The target is a bacterial GIY-YIG domain-containing protein: MSWYFYILRCADNSFYCGITNNLKERLDEHNNGKGAKYTKTRLPVKLIYFEEFPDKSSACKREIEVKGWRRGKKDKLVDRFTRVGSE

The starting antibody Fv, numbered sequentially along each chain, is: VH: EVQLVESGGGLVQPGGSLRLSCAASGFTFSDYYMNWVRQAPGKGLEWVGEISKKSLDYTTHYAESVKGRFTISRDDSKNSLYLQMNSLKTEDTAVYYCARLGRDWSLPPPERAEGWPWGQGTTVTVSS VL: DIVMTQTPLSLSVTPGQPASISCKSSQSHLELDLGYFLNWVLQKPGQSPQRLIYEASNRDSGVPDRFSGSGSGTDFTLKISRVEAEDVGVYYCMQLFGTPTFGQGTKLEIK

The predicted pose of the binder on its target:
């Protein structure tokens, strides 16, 4: 079962980081106001980044790492992803 | 009031080089990714390449058809975008447009909702 | 590279009648909705291209409401509810994920 680290762009242009085993279902939960407290007041949200991991623990480690980054570093990560595509 | 004006097009022989310029005005040029798009005579549009902004280290990305031959640069102090074209081929014959394509996800949604300003184009003819 | 395939490549339409243009992506397994990156562009005769629709369905400022975009995933449609003489030109879909790519273009003419 694959786990994903992901980044959402919220309506106020802030980034939200999370993990899930189902990207499409989780995005729908967020946009229906059933996701997170942070995103509930910043709808709609759009999925702009993801990475696949073999287990939840690995995805969680990545989430903790990226959450600690300043916005400029997150911007570089998202830019590389959208310009090159997923590999 | 947003304007993009290309210059530097002309006739050049295969294997030659040419440098295009684009002068930008009416917006904060340094805040935006910039792009080159071309159109061969009687053909559709083809994206050529792009350059990001300073906070993203001015990274560039090119269409495979031009990679290794074309180099995009910018000078934010002059509000200018450049395309250096080397080892030109007859298939590079086209009108070249400078464009702002709204590709930066770090910008707010209203900015991405702004139109895509394109220049009038400059013509490059690669012929013997 | 993601190939965008437009159909039809040419349309001839009586003024006041609807028109519809399809755009399909070669990428079928992208976890992102390609609609986030999908745009429609019009090039009128003798003019530079101009964007009509961004993010698959949002009209640009000044674009008449007879233009609408729809679709998600890999299949997208531009519709003109009532074609007018000023709508002539070549319509391109364009996607901005990875290497940006255009469809082949659809030439719209008035009968």
């Amino acid at each position: 079962m694959s786990w994903y680290f992901y980044i959402l762009r919220c309506a106020d242009n802030s980034f939200y980081c999370g993990i899930t085993n189902n990207l499409k279902e989780r995005l729908d939960e967020h946009n229906n106001g059933k996701g997170a407290k942070y995103t509930k007041t910043r709808l709609p949200v759009k999925l702009i980044y993801f990475e696949e991991f073999p287990d939840k623990s690995s995805a969680c480690k990545r989430e903790i790492e990226v959450k600690g980054w300043r916005r400029g570093k997150k911007d570089k990560l998202v830019d590389r992803f959208t310009r090159v595509g997923s590999e | 009031e947003v304007q993009l004006v290309e210059s530097g097009g002309g006739l050049v022989q295969p294997g030659g080089s040419l440098r295009l310029s684009c002068a930008a005005s009416g917006f904060t040029f340094s805040d935006y990714y910039m792009n080159w798009v071309r159109q061969a005579p009687g053909k559709g549009l083809e994206w050529v390449g792009e350059i990001s902004k300073k906070s993203l280290d001015y990274t560039t990305h090119y269409a495979e058809s031009v990679k290794g031959r074309f180099t995009i640069s910018r000078d934010d102090s002059k509000n200018s975008l450049y395309l250096q074209m080397n080892s030109l081929k007859t298939e590079d014959t086209a009108v070249y447009y400078c464009a702002r394509l709204g590709r930066d996800w770090s910008l707010p949604p209203p900015e991405r909702a702004e139109g895509w300003p394109w220049g009038q184009g400059t013509t490059v003819t690669v012929s013997s | 590279d993601i190939v965008m395939t437009q159909t039809p490549l040419s349309l001839s339409v009586t003024p006041g009648q609807p028109a519809s243009i399809s755009c399909k992506s070669s990428q079928s397994h992208l976890e992102l909705d390609l609609g986030y990156f999908l745009n429609w562009v019009l090039q009128k005769p003798g003019q530079s291209p101009q964007r009509l629709i961004y993010e698959a369905s949002n009209r640009d400022s000044g674009v008449p409401d007879r233009f609408s975009g729809s679709g998600s995933g890999t299949d997208f449609t531009l519709k003109i509810s009532r074609v007018e003489a000023e709508d002539v030109g070549v319509y391109y879909c364009m996607q901005l994920f990875g290497t940006p790519t255009f469809g082949q273009g659809t030439k719209l003419e008035i009968k």

All structures here are computed rather than measured, so read every effect on binding as a prediction.

## Step 1

What do heavy Y33S, light E31L and light Y36N do to the starting design?

Predicted affinity increases greatly, and this variant becomes the parent sequence. Heavy S33 hydrogen-bonds to target R83, whereas tyrosine engaged target D79. Light L31 adds target Y4 to its contacts with L23 and F50, a hydrophobic patch that plausibly suits leucine better than glutamate. Light N36 gains a hydrogen bond to the target L47 backbone. The credit cannot be divided among the three.

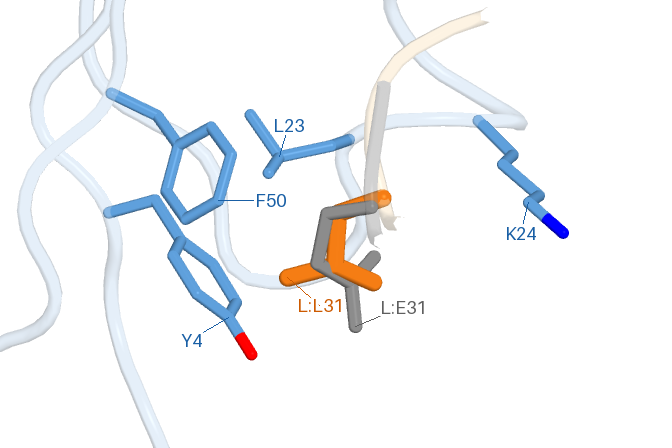
Light E31L near target Y4, L23 and F50, with the old side chain gray, the new one orange and target residues blue. Here and below, any dashes link polar atoms that lie close in one sampled model; the description keeps to bonds found in a majority of the models.

## Step 2

How does the parent sequence respond to heavy S33Y, light N36P and light F97L?

The combination is predicted to be very damaging and is dropped. Heavy Y33 bonds to target D79 instead of R83. Light P36, lacking a polar side chain, loses the hydrogen bond to target L47, and the smaller light L97 touches target T82 but no longer F81.

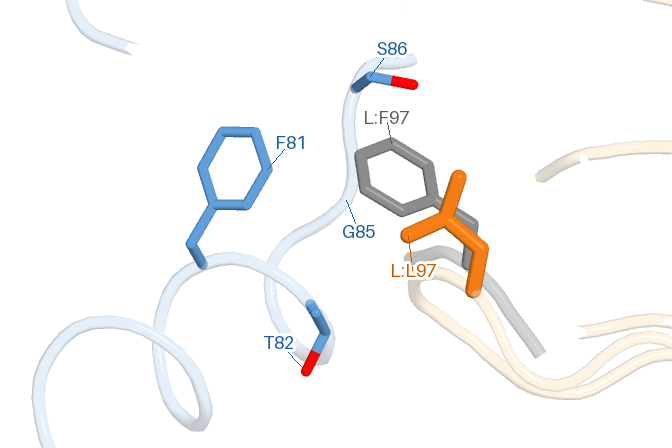
Light F97L beside target F81 and T82.

## Step 3

What follows from heavy S55D, heavy R112L and light G98R?

This set is predicted to be advantageous and joins the parent sequence. Light R98 keeps glycine's backbone bond to target T82, while also hydrogen-bonding to the target F81 backbone and resting against V84. Heavy L112 removes a positive charge near target R9, probably easing repulsion. Heavy position 55 only grazes target K76 with either residue.

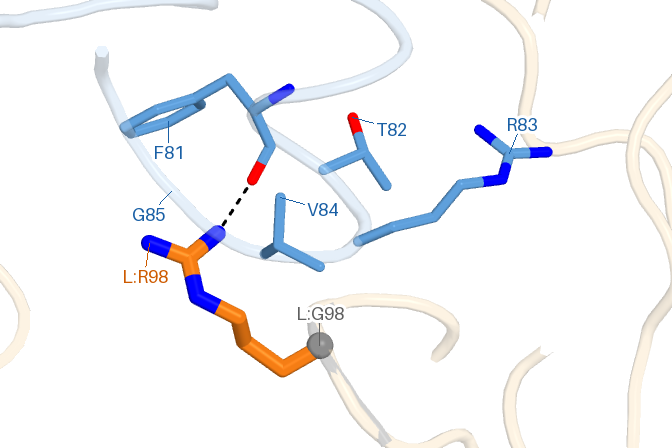
Light G98R alongside target F81, T82 and V84.

## Step 4

Do heavy S106F, light N36L and light E55K help or hurt?

Predicted affinity decreases sharply, so the parent sequence stays. Heavy F106 exchanges hydrogen bonds to target D79 for packing against I48, V78 and T82, and the antibody shifts. Light L36 loses its bond to target L47. Light K55 forfeits salt bridges to target R9 and K46, which would be expected to repel lysine.

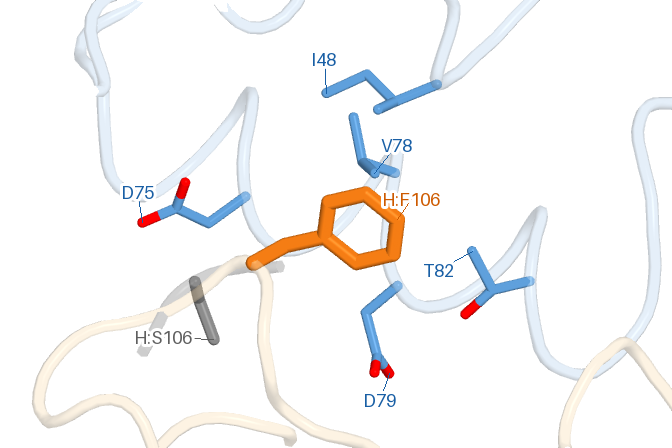
Heavy S106F among target I48, V78, D79 and T82.

## Step 5

What is the effect of heavy L56E, heavy R103E and light F97H?

They are predicted to be severely damaging and are not kept. In the parent sequence, heavy L56 lies against target K76 and D79, heavy R103 against target T82 and R83, and light F97 against target F81 and T82. The variant cannot be placed reliably, so its contacts offer no explanation.

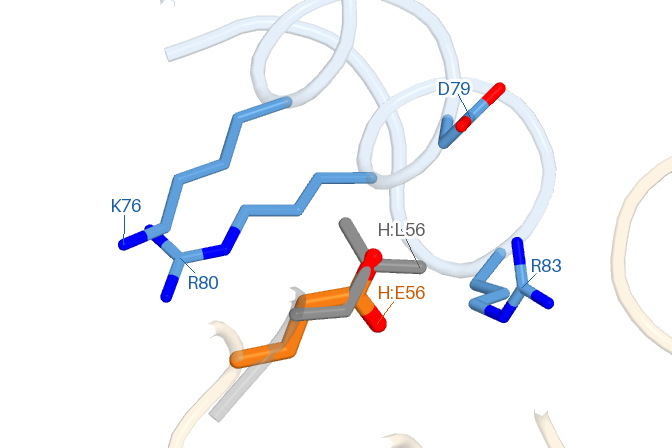
Heavy L56E, overlaid on the parent sequence's pose, near target K76 and D79.

## Step 6

How do heavy S33Y, heavy L112H and light L30H fare?

A large decrease in predicted affinity rules them out. Heavy Y33 again trades the hydrogen bond to target R83 for one to D79, and heavy D57 loses its salt bridge to target R80. Heavy H112 gives up a marginal contact with target R9. Light H30 gains a backbone bond to target K24, apparently too little to compensate.

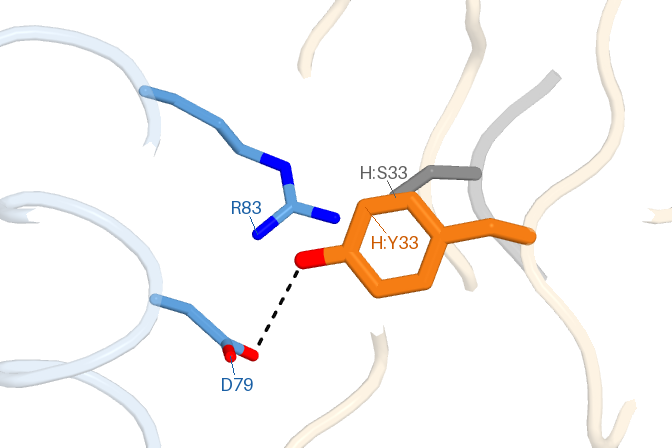
Heavy S33Y with target D79 and R83.

## Step 7

What happens with heavy S33A, light L32T and light F97M?

Predicted affinity decreases steeply, leaving the parent sequence unchanged. No dependable binding arrangement emerges, so explanations are tentative. Alanine lacks the hydroxyl that heavy S33 offers target R83, threonine may cover target L47, F50 and F81 less well than light L32, and methionine removes the ring that met target F81 and T82.

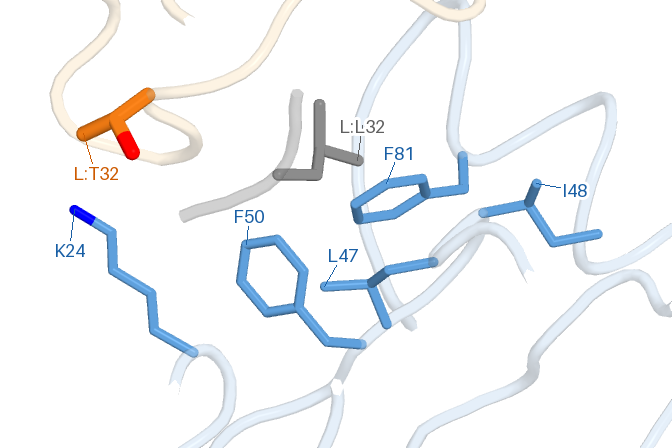
Light L32T, superimposed on the parent sequence's pose, near target L47, F50 and F81.

## Step 8

Which way do heavy S33W, heavy R103E and light N36Y move the prediction?

They are predicted to be highly damaging and are discarded. Heavy W33 leans on target R83 without serine's hydrogen bond. Heavy E103, despite its complementary charge, makes only a backbone bond to that arginine, while heavy D104 loses its salt bridge to it. Light Y36 gives up the hydrogen bond to target L47.

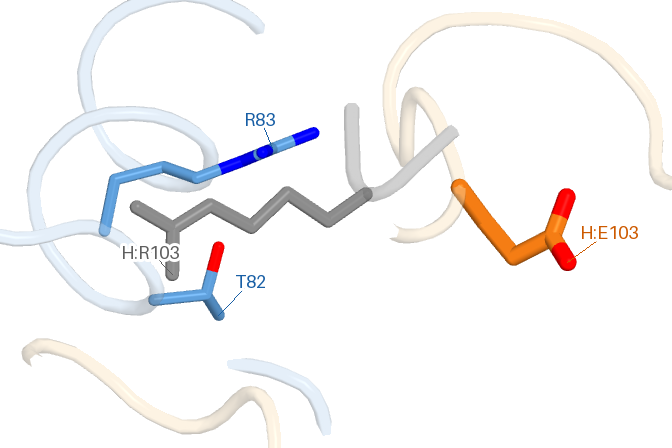
Heavy R103E next to target T82 and R83.

## Step 9

What comes of heavy S33R, heavy L56D and light E55R?

The parent sequence stands, because predicted affinity decreases greatly. Heavy D56 swaps packing on target K76 and D79 for salt bridges to R80 and R83, but heavy E50 and D57 lose their own bridges. Heavy R33 puts positive charge beside target R83, as light R55 does beside target R9, probably turning attraction into repulsion.

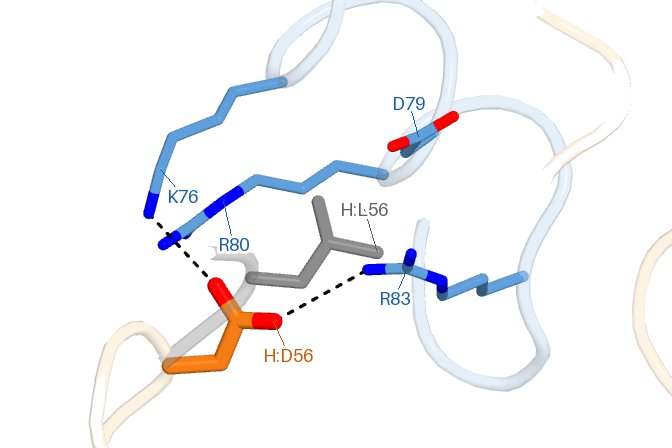
Heavy L56D among target K76, D79, R80 and R83.

## Step 10

How does the design do with heavy K53F, heavy L112D and light F97L?

These mutations are predicted to be very damaging and are left behind. The antibody repositions, with heavy F53 meeting target K76 while heavy L56 and D57 let go of it. Light L97 leaves target F81 for F50. Heavy D112 finds no lasting partner, although leucine there sat near the positive target R9.

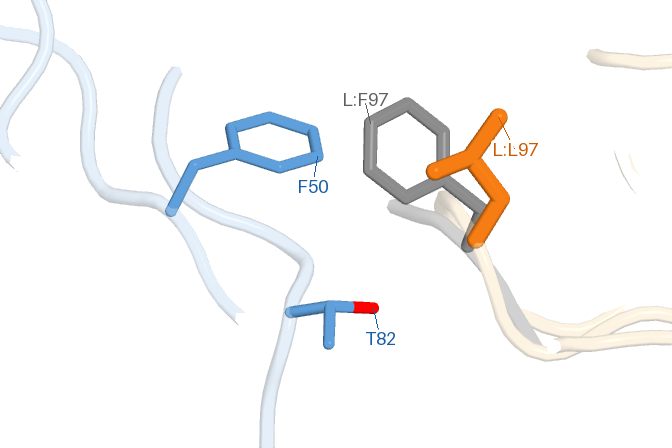
Light F97L near target F50 and T82, with the old binder laid onto the new pose.

## Step 11

What do heavy S106K, light L32D and light R98G change?

Predicted affinity decreases markedly, and none is retained. Heavy K106 loses the hydrogen bonds to target D79. Light D32 disengages from target L47, F50 and F81, likely because burying a carboxylate there is costly. Light G98 keeps the backbone bond to target T82 but has no side chain to reach F81 or V84.

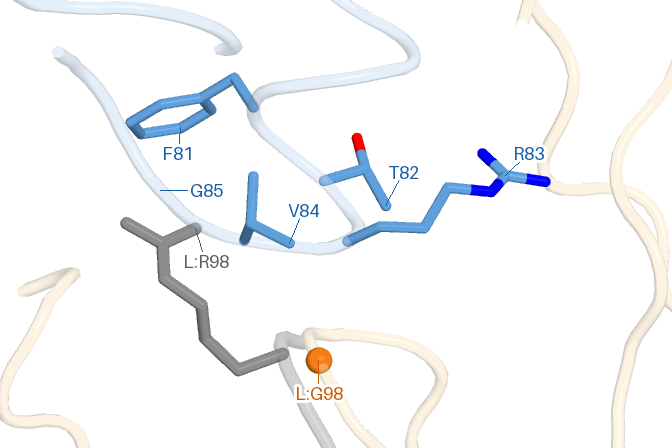
Light R98G beside target F81, T82 and V84.

## Step 12

Where do heavy L56T, heavy D57N and light L30F lead?

They bring a large decrease in predicted affinity and are set aside. Heavy T56 preserves contact with target K76 and D79, and light F30 loses only a glancing touch on target K24. Neutral heavy N57, however, forfeits salt bridges to target K76 and R80, a plausible cause that this step does not isolate.

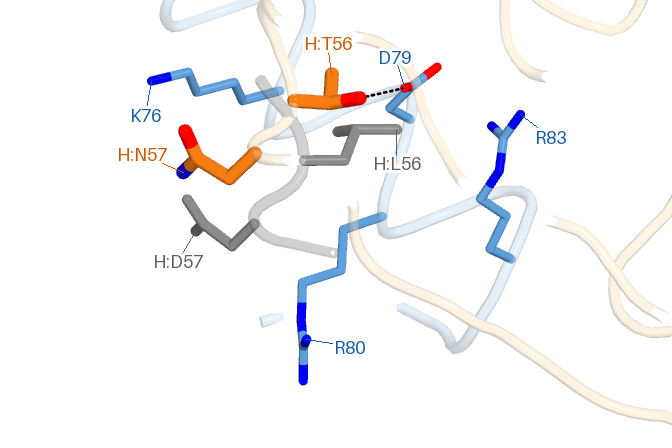
Heavy L56T and D57N near target K76, D79 and R80.

## Step 13

What results from heavy R103Y, S106N and L112W, all in CDR-H3?

The trio is predicted to be strongly damaging, so the parent sequence remains. Heavy Y103 no longer lies against target T82 and R83, and heavy N106, though polar, does not reproduce serine's bonds to target D79. New packing of heavy W112 against target R9 seems insufficient to offset these losses.

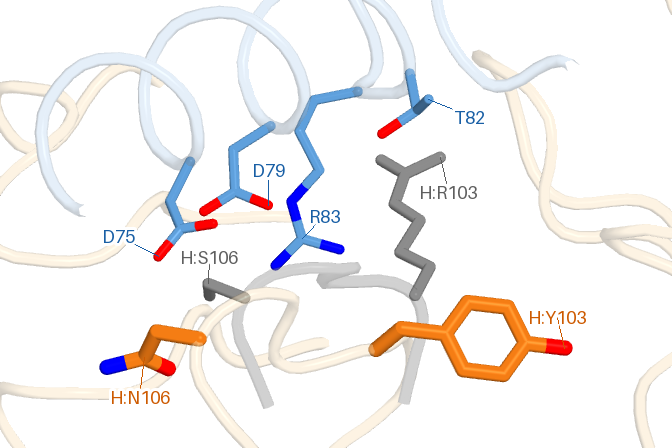
Heavy S106N and R103Y with target D75, D79, T82 and R83.

## Step 14

How do heavy K53R, heavy R103S and light L30F affect binding?

Predicted affinity decreases substantially, and the variant is dropped. Heavy R53 gains a salt bridge to target D79 but approaches the like-charged R83. Heavy S103 hydrogen-bonds to target R83 yet loses arginine's packing against T82 and R83, which may matter more than relieving repulsion. Light F30, like leucine, only brushes target K24.

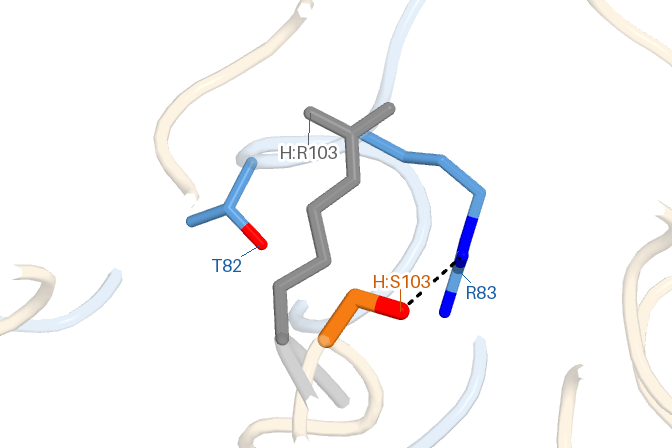
Heavy R103S facing target T82 and R83.

## Step 15

What is the outcome of heavy L56M, heavy D104Q and light R98W?

Together they are predicted to be damaging, though less so than the previous set, and are not adopted. Heavy Q104 loses the salt bridge to target R83. Light W98 replaces hydrogen bonds with packing across target F81, T82, G85 and S86, and heavy M56 adds contact with target D75. The extra packing apparently cannot repay the lost polar bonds.

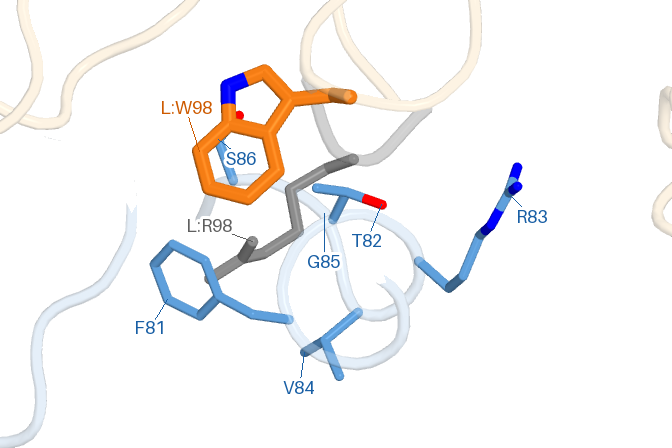
Light R98W near target F81, T82, G85 and S86.

## Step 16

How does a variant with heavy D104R, light L32W and light E55Q compare?

Its predicted affinity decreases sharply, and the parent sequence holds. Heavy R104 pairs with target D79 where aspartate paired with R83. Bulky light W32 gains target I48 and Y49 but leaves F50, while neighboring light L31 loses target Y4. Uncharged light Q55 cannot maintain the salt bridges to target R9 and K46.

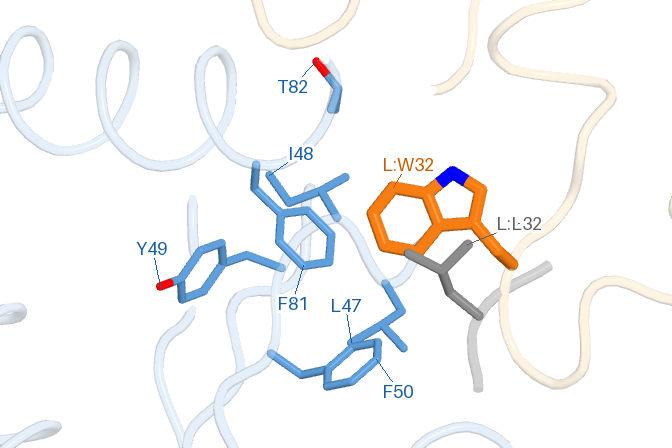
Light L32W among target L47, I48, Y49, F50 and F81.

## Step 17

What do heavy K53R, D57W and S106N bring?

Predicted affinity decreases, clearly but not drastically, and they are not carried forward. Heavy R53 again bridges to target D79 while nearing R83. Heavy W57 abandons the salt bridges to target K76 and R80, and heavy N106 stays against target D75 without bonding to D79. Those losses probably outweigh the new bridge.

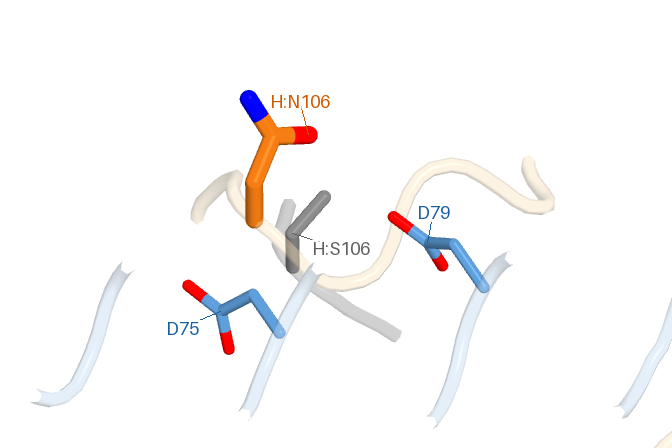
Heavy S106N beside target D75 and D79.

## Step 18

What happens when light L31G, N36L and E55F are combined?

The result is predicted to be very damaging and is rejected. Light G31 has no side chain to cover target Y4, L23 and F50, and light L32 slips off target L47 and F81. Light L36 still touches target K46 but cannot bond to the L47 backbone, while light F55 loses the salt bridges to target R9 and K46.

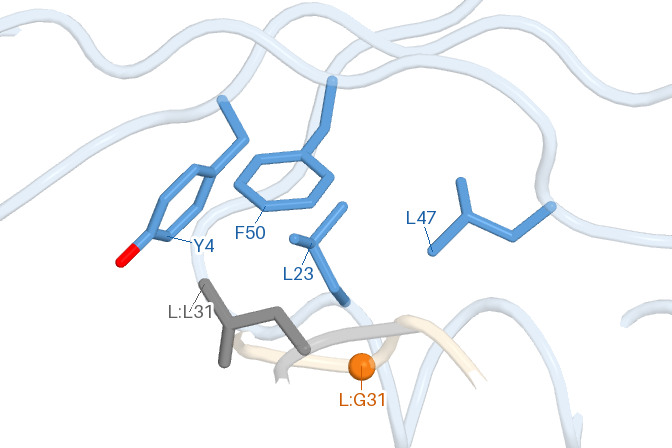
Light L31G near target Y4, L23, L47 and F50.

## What the predictions favor

The best design overall comes from step 3 and has far higher predicted affinity than the start, with a confidently modeled interface. It carries heavy Y33S, S55D and R112L, and light E31L, Y36N and G98R.

Its sequence is: VH: EVQLVESGGGLVQPGGSLRLSCAASGFTFSDYSMNWVRQAPGKGLEWVGEISKKDLDYTTHYAESVKGRFTISRDDSKNSLYLQMNSLKTEDTAVYYCARLGRDWSLPPPELAEGWPWGQGTTVTVSS VL: DIVMTQTPLSLSVTPGQPASISCKSSQSHLLLDLGNFLNWVLQKPGQSPQRLIYEASNRDSGVPDRFSGSGSGTDFTLKISRVEAEDVGVYYCMQLFRTPTFGQGTKLEIK

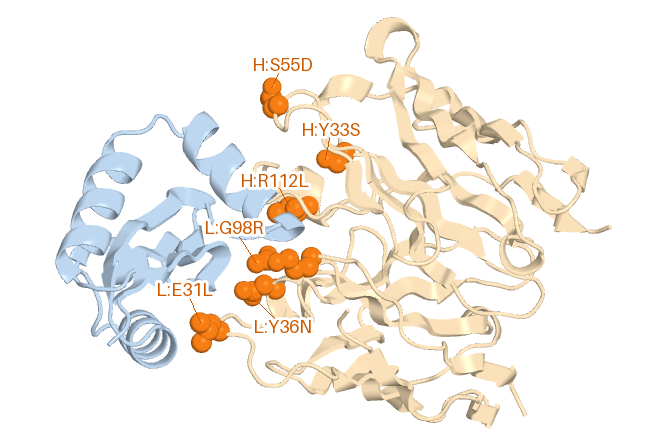
The whole final complex, with the target pale blue, the binder pale orange and side chains that differ from the start as orange spheres.

Because mutations always come in groups, preferences at single positions are inferences. On the light chain, the predictions favor leucines at 31 and 32 for the hydrophobic surface of target Y4, L23, L47, F50 and F81, and phenylalanine at 97 against target F81 and T82. Around these, light N36 and R98 supply hydrogen bonds to the target backbone, and acidic light E55 pairs with target R9 and K46.

On the heavy chain, they favor small, polar S33 and acidic E50 and D104 around target R83, acidic D57 for target K76 and R80, and serine at 106 for target D79. Packing comes from heavy L56 on target K76 and D79, heavy R103 on target T82 and R83, and heavy W105, never varied here, on target R9, I48 and V78.

The predictions disfavor bulk at heavy 33 or 106, removing the acids at heavy 57, heavy 104 or light 55, placing positive charge near target R9, and shrinking or charging the light chain's hydrophobic contacts. Charge matching alone is an unreliable guide: heavy R103 sits beside target R83, yet every variant replacing it has much lower predicted affinity.